Interviewer: The target is a DUF2470 domain-containing protein from a Dothideomycetes fungus: MGDTKDAAAKQRIISHMNADHQDSVMRYVEHYHNLSSFSARNAKLIDISLNEMRIDVDGKKYSISFEPTLESFRDARERVIAMDLEATASLKRSDITLKEYLRPQGRHSIILVLCLIGYAALFSRRNWQPGSYQYDYIWRHTPFLIPTLVKYQPLGLSLMVGLHTIETVYMWSRLSKHSVPTFSRVWWMWTVSTFCEGFGAHERVSSYVSRKREQKAKQKH

The starting binder is a nanobody, numbered sequentially: QVQLQESGGGLVQAGGSLRLSCAASGSTSDILYMGWYRQAPGKEREQVAGIYVTGYTAYADSVKGRFTISRDNDTVYLQMNSLKPEDTAVYYCAARAPGSGPSRGTYRYWGQGTQVTVSS

Co-folded model of the target and the binder:
Amino acid sequence: MGDTKDAAAKQRIISHMNADHQDSVMRYVEHYHNLSSFSARNAKLIDISLNEMRIDVDGKKYSISFEPTLESFRDARERVIAMDLEATASLKRSDITLKEYLRPQGRHSIILVLCLIGYAALFSRRNWQPGSYQYDYIWRHTPFLIPTLVKYQPLGLSLMVGLHTIETVYMWSRLSKHSVPTFSRVWWMWTVSTFCEGFGAHERVSSYVSRKREQKAKQKH
Amino acid sequence: QVQLQESGGGLVQAGGSLRLSCAASGSTSDILYMGWYRQAPGKEREQVAGIYVTGYTAYADSVKGRFTISRDNDTVYLQMNSLKPEDTAVYYCAARAPGSGPSRGTYRYWGQGTQVTVSS
Repeated sequence: MGDTKDAAAKQRIISHMNADHQDSVMRYVEHYHNLSSFSARNAKLIDISLNEMRIDVDGKKYSISFEPTLESFRDARERVIAMDLEATASLKRSDITLKEYLRPQGRHSIILVLCLIGYAALFSRRNWQPGSYQYDYIWRHTPFLIPTLVKYQPLGLSLMVGLHTIETVYMWSRLSKHSVPTFSRVWWMWTVSTFCEGFGAHERVSSYVSRKREQKAKQKH
Repeated sequence: QVQLQESGGGLVQAGGSLRLSCAASGSTSDILYMGWYRQAPGKEREQVAGIYVTGYTAYADSVKGRFTISRDNDTVYLQMNSLKPEDTAVYYCAARAPGSGPSRGTYRYWGQGTQVTVSS
């Protein structure tokens, strides 16, 4: 039977870790119990004692011992930070977790729209023929170009799809490095966004990471 | 794999000091945590002190303030001051590192142990 002060301290730690540091809770089970990032995606701290943390993952319970045990819950903060840094190092991940998707804004929005127009224009040869809006407003003034455009349309589409696929595969590496679980909602939003807009999504990830790293530096002081 | 070798144990009078060393060899760049454990006759092995890859140190209540763990590259030390007869035990060095192959998880590697005897 713990006293009321210890019960309140436990609940505060549990609430804080699940609300603000769920990525840390995932890394604990990934590191100490060898779960994949997908398997660990729903990890939730359910109890903490002086001896251990107990984590639930989709109904399955995992225990992670404190070595050595805690003297009091006042020591828990430093211990869980040290354990998270151990897990982060073991998993070879960044100290910054990409917790959310950032929608394109400004010039990235323009790039996305142009890429979508490009996909639409290249998707069908019908867009180069009489009777289409693209032909009636653009290509009817230079009809000698149409045979060349139709000839190279498969190459253009292949290059666009190919480059965006390469950028998407690279984004998967970055998502893994920033502790984004494979097939999570955030994972899919970044994946689809990168395929649609290409390198602009990568610039937003880099901006997010830089901004979060600056915020961490300020809080540490 | 990681191999650990303890040294520095022996006989000492109560109130005295000893410094234990543990040299790690093998795949030492993978070591994430090093710690000291002890096992007294008739008792279960217990945690004494640990040092995390970040340099954070933690101690069991029974030794806090008397023992100091430190790490220099691949060697971890346990400075034991104000020794008591109840500190008499075999002291083991342990390291935590990732496993290899299909059983990838946290593995704990152990040394052979060094005897510490504290006489009254």

Where do they meet?

Designer: On a largely helical, acidic target surface including Arg79, Ala82, Leu85 and Glu86, with Glu67, Pro68 and Glu71 in a loop. All structures and binding outcomes here are computed, not measured. Each step is compared with the best design so far, the reference.

Interviewer: Binder Tyr33 hydrogen-bonds to the target's Glu67 backbone, Ala58 rests on target Pro68, and Arg96 touches target Tyr32 while salt-bridging Glu67 and Glu86. My colleague expects Tyr33→Leu + Ala58→Ile + Arg96→Asn to bind more poorly. Does it?

Designer: Yes, far more poorly in the prediction, with no reliable placement. Lost polar contacts may be responsible, but no single swap can be blamed.

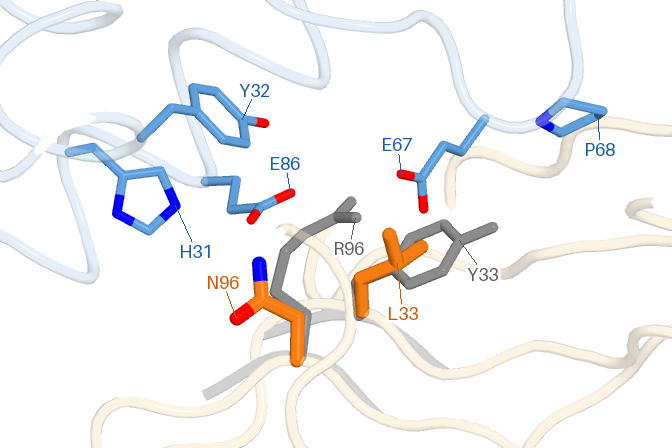
Arg96→Asn + Tyr33→Leu on the earlier pose, with old side chains gray, new ones orange, and target residues, including Glu67 and Glu86, blue. Only one of the repeated predictions is pictured each time, with dashes for its possible hydrogen bonds; the description keeps to bonds found in a majority of the models.

Interviewer: Arg108 in CDR3 salt-bridges target Glu67. Does Arg108→Leu make a better or worse binder?

Designer: A worse one, as modelled. Leucine finds no lasting contact, and binder Arg96 moves its packing from target Tyr32 to Glu86. The charge pair may matter in this particular design.

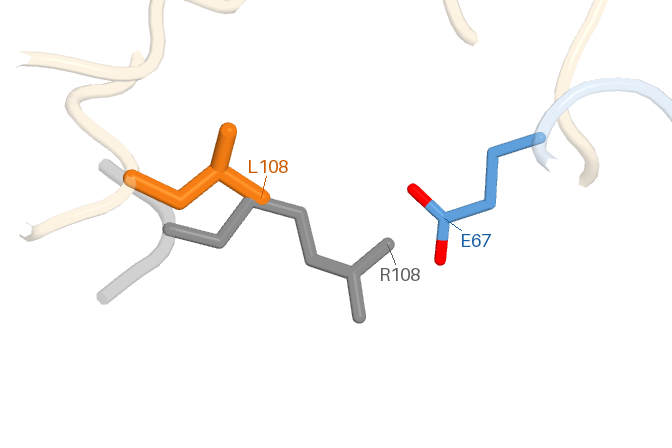
Arg108→Leu beside target Glu67.

Interviewer: In CDR2, Tyr52 bonds to the target's Glu67 backbone and covers its Arg79, Ala82 and Met83; Tyr56 lies against target Glu78, Arg79 and Ala82. Tyr52→His + Tyr56→Gly: stronger or weaker?

Designer: Much weaker, by prediction. No dependable pose emerges, plausibly because so much aromatic packing against the helix disappears.

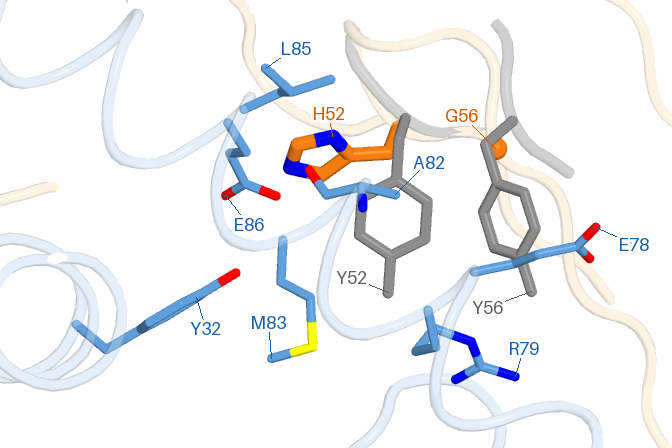
Tyr52→His + Tyr56→Gly on the earlier pose, near target Glu78, Arg79, Ala82 and Met83.

Interviewer: Does Tyr33→Asp, replacing CDR1's hydrogen-bond partner for the target's Glu67 backbone, reduce affinity?

Designer: Yes, predicted affinity falls sharply, and the binder has no convincing position. Aspartate probably cannot supply that bond, and the target's glutamates may repel it.

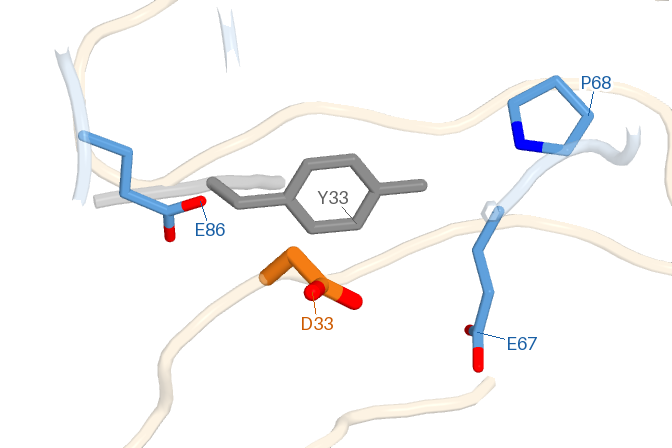
Tyr33→Asp with target Glu67, Pro68 and Glu86.

Interviewer: Ser103 in CDR3 has no regular target partner. Is Ser103→Asp a poorer binder, as my colleague suspects?

Designer: No, computed binding is comparable. Aspartate also stays clear of the target, which may explain the tolerance. The starting design remains the reference.

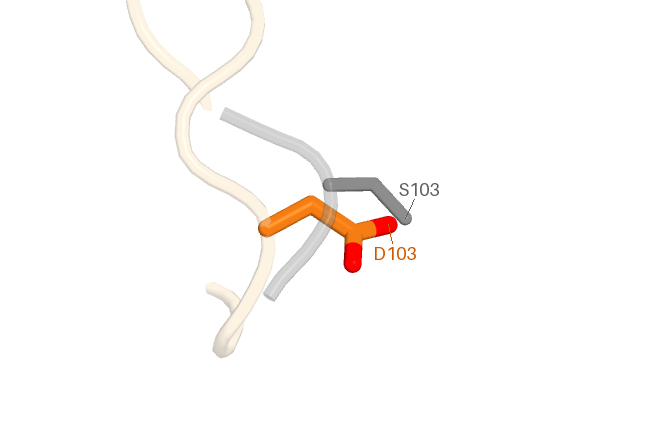
Ser103→Asp, with the old binder laid onto the new pose and no target residue nearby.

Interviewer: Binder Tyr33 bonds to target Glu67, Tyr59 skims target Pro68 and Thr69, and Arg96 bridges target Glu67 and Glu86. Is Tyr33→Met + Tyr59→Phe + Arg96→Lys better or worse?

Designer: Worse, as predicted. Met33 only grazes Glu67, Phe59 keeps its faint contacts, and Lys96 pairs with Glu86 alone. Binder Tyr52 loses its hydrogen bond, although Arg104 gains one to target Asn34. A looser hold on Glu67 may explain the decline.

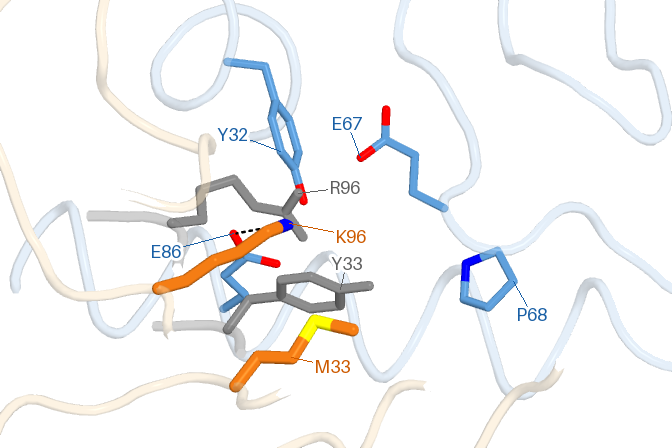
Arg96→Lys + Tyr33→Met near target Tyr32, Glu67 and Glu86.

Interviewer: In CDR2, Gly50 grazes target Pro68, and Val53 grazes target Glu86. Gly50→Ala + Val53→Ile: stronger or weaker?

Designer: Stronger in the prediction, so it becomes the reference. Ile53 settles against target Leu85 and Glu86, Ala50 only brushes target Glu67 and Pro68, and binder Arg96 leaves target Tyr32. Extra nonpolar packing may help, though neither swap is isolated.

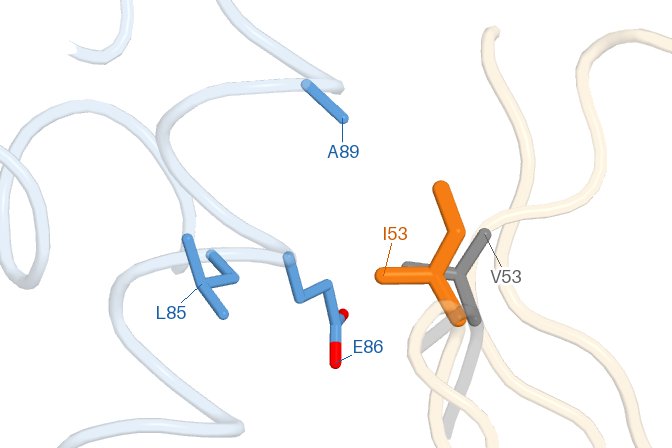
Val53→Ile with target Leu85, Glu86 and Ala89.

Interviewer: Binder Tyr33 still bonds to the target's Glu67 backbone. Does Tyr33→Ile reduce affinity?

Designer: Yes, modelled affinity drops steeply. Isoleucine leans on target Glu86 instead, the pose moves, and framework Tyr37 also loses its bond to Glu67. Tyrosine's reach and hydroxyl, which leucine, aspartate and methionine also lack, probably help position the binder.

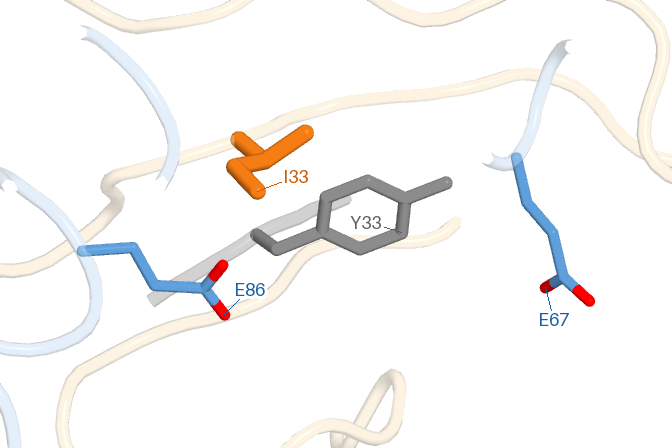
Tyr33→Ile with target Glu67 and Glu86.

Interviewer: Binder Tyr52 spans the target's Glu67 backbone and helix, Ala58 touches target Pro68, and Arg108 pairs with Glu67. My colleague thinks Tyr52→Val + Ala58→Pro + Arg108→Ile binds more poorly. True?

Designer: No, predicted binding is comparable, and the reference stays. Val52 keeps only target Ala82, Pro58 meets Pro68, and Ile108 is unpartnered. The binder shifts, losing framework contacts with Glu67, but its Pro98 reaches target Ala89 and its Gly99 backbone bonds to target Lys92, perhaps compensating.

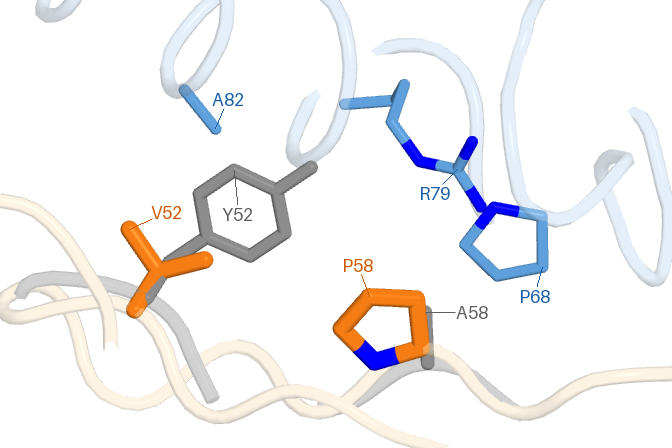
Tyr52→Val + Ala58→Pro near target Pro68, Arg79 and Ala82, with the old binder on the new pose.

Interviewer: Binder Ala58 sits against target Pro68. Does Ala58→Tyr give a better or worse binder?

Designer: A far worse one, computationally. Tyrosine still meets Pro68, but the binder is displaced, and its Tyr37 and Gln47 release target Glu67. Its CDR3 backbone gains bonds to target Lys92, yet the ring seems too bulky for this spot.

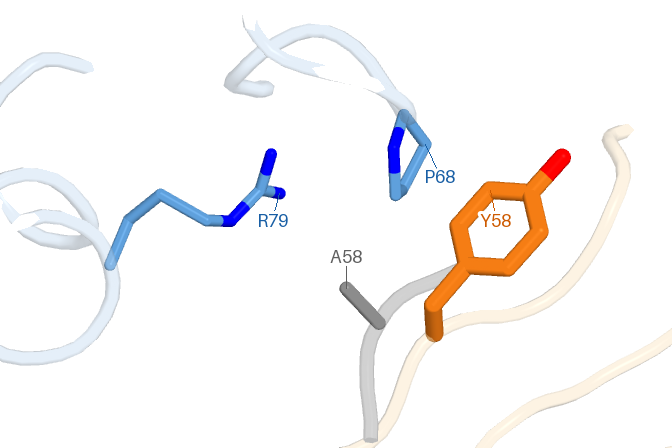
Ala58→Tyr with target Pro68 and Arg79.

Interviewer: Binder Ala50 brushes target Glu67 and Pro68, while Arg96 salt-bridges target Glu67 and Glu86. Ala50→Lys + Arg96→Ser: stronger or weaker?

Designer: Much weaker, as modelled. Lys50 only skims the same loop, Ser96 holds nothing, and the pose shifts, with binder Tyr33 now bonding to Glu86. The added lysine apparently cannot replace arginine's bridges.

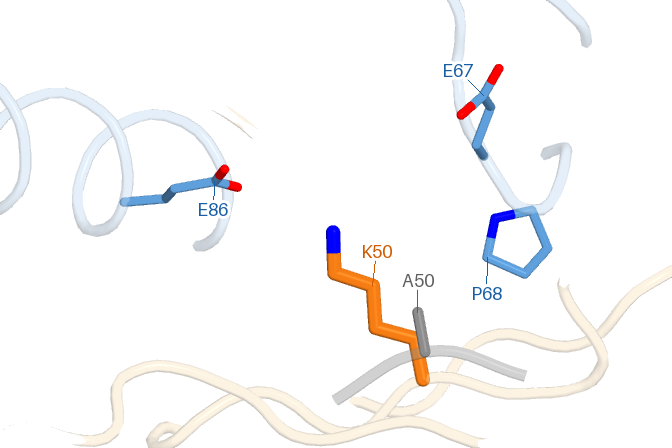
Ala50→Lys near target Glu67, Pro68 and Glu86.

Interviewer: Binder Arg96 and Arg108 both pair with target Glu67, and Arg96 also with Glu86. Does Arg96→Tyr + Arg108→Tyr reduce affinity?

Designer: Yes, expected affinity plunges, leaving no trustworthy pose. Neutral rings presumably cannot balance these acidic side chains.

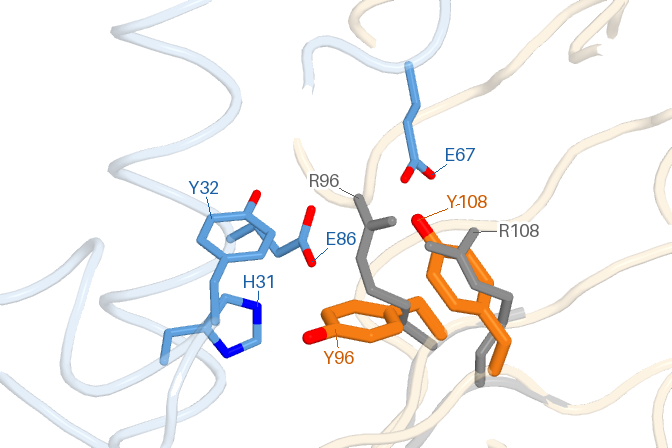
Arg96→Tyr + Arg108→Tyr on the earlier pose, near target Glu67 and Glu86.

Interviewer: Thr54 in CDR2 rests against target Leu85. Does Thr54→Ser bind more poorly, as my colleague believes?

Designer: No, it is predicted to bind more strongly and becomes the reference. Serine, a methyl group smaller, still touches Leu85, so the contacts don't explain the gain.

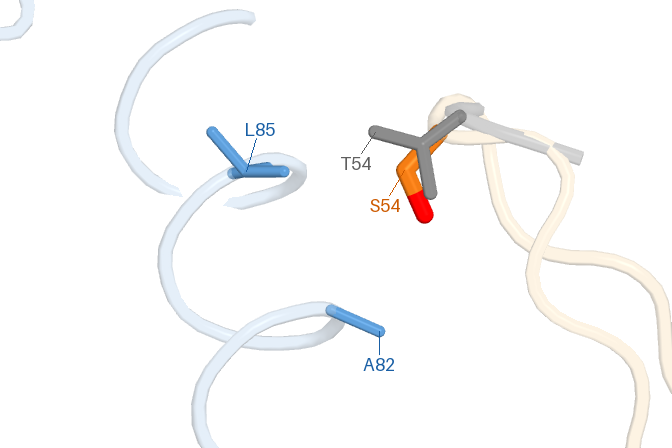
Thr54→Ser with target Ala82 and Leu85.

Interviewer: In CDR3, Thr106 hydrogen-bonds to target His31 and Ser90, and Arg108 pairs with target Glu67. Is Thr106→Pro + Arg108→Thr better or worse?

Designer: Neither; computed binding stays comparable, and the reference is unchanged. Proline retains packing against His31 without those hydrogen bonds, and Thr108 has no partner. These polar contacts seem dispensable in this combination.

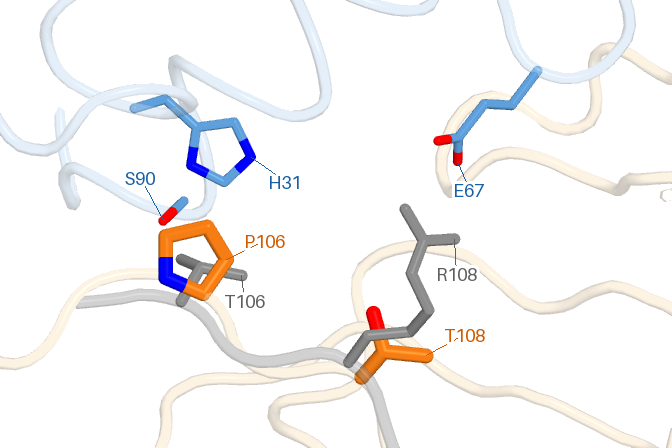
Thr106→Pro + Arg108→Thr near target His31, Glu67 and Ser90.

Interviewer: Met34 in CDR1 makes no lasting target contact, while Arg108 still bridges to target Glu67. Met34→Phe + Arg108→Met: stronger or weaker?

Designer: About equal in the prediction, so neither swap is kept. Phe34 stays off the target, Met108 grazes Glu67, and binder Thr106 loses its bond to target Ser90. Again that salt bridge looks expendable.

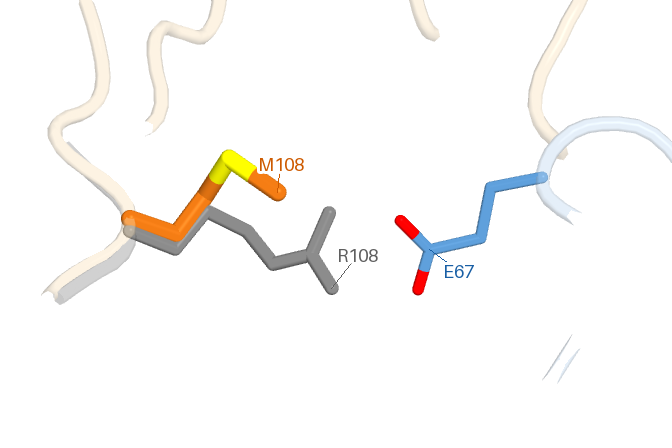
Arg108→Met beside target Glu67.

Interviewer: Binder Met34 and Tyr107 lack regular target partners, whereas Thr106 bonds to target His31 and Ser90. Does Met34→Phe + Thr106→Pro + Tyr107→Lys reduce affinity?

Designer: No, predicted affinity increases, making this the reference. Pro106 nestles against target His31 and Tyr32, and binder Pro98 meets target Ser90, while Phe34 and Lys107 remain unpartnered. Proline may stiffen CDR3 against those rings, but the credit belongs to the combination.

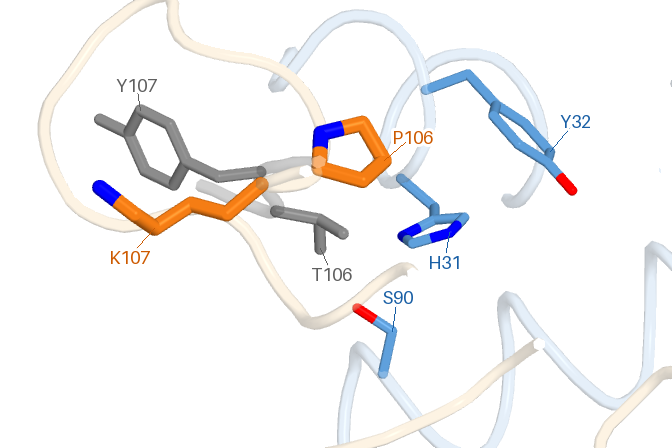
Thr106→Pro + Tyr107→Lys near target His31, Tyr32 and Ser90.

Interviewer: Binder Pro98 now touches target Ser90, and Arg108 pairs with target Glu67. My colleague expects poorer binding from Pro98→Gly + Arg108→Leu. Do you?

Designer: No, modelled binding is comparable. Neither new residue holds the target; binder Tyr33 gains packing against Glu67 as Tyr37 loses its bond there. Arg108→Leu alone hurts the starting design's prediction, so its effect probably depends on the surrounding sequence.

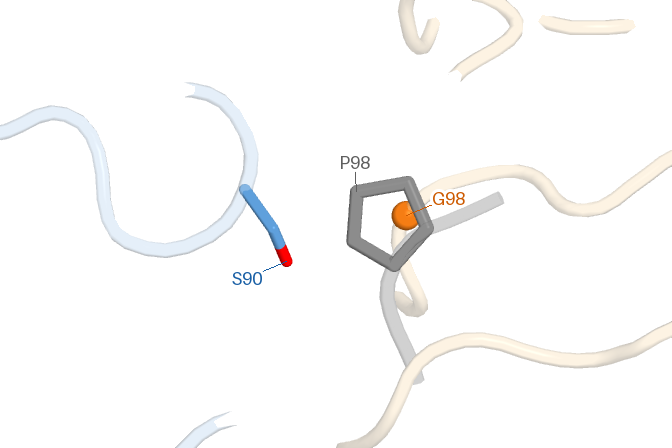
Pro98→Gly beside target Ser90.

Interviewer: Which design is best overall?

Designer: The one carrying Met34→Phe + Gly50→Ala + Val53→Ile + Thr54→Ser + Thr106→Pro + Tyr107→Lys, predicted to bind far better than the start, with a confidently modelled interface: QVQLQESGGGLVQAGGSLRLSCAASGSTSDILYFGWYRQAPGKEREQVAAIYISGYTAYADSVKGRFTISRDNDTVYLQMNSLKPEDTAVYYCAARAPGSGPSRGPKRYWGQGTQVTVSS

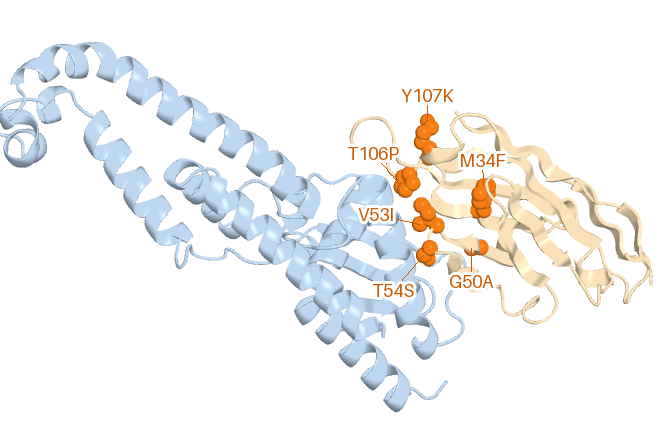
The final complex, target pale blue and binder pale orange, with side chains changed from the start as orange spheres.

Interviewer: What does this target want from a binder?

Designer: The predictions favor a polar grip on target Glu67: tyrosine at binder position 33 for its backbone, supported by Tyr37, and arginine at 96 bridging it and target Glu86. Binder Tyr52 and Tyr56 cover the helix around target Arg79 and Ala82, though valine at 52 is tolerated in one combination.

Around that core, they favor serine at 54 and, within their combinations, alanine at 50, isoleucine at 53 and proline at 106. Position 103 accepts aspartate, and 108 is forgiving in several later combinations. They disfavor replacing binder Tyr33, combinations that remove Arg96, shrinking Tyr52 and Tyr56 together, and a bulky aromatic ring at 58.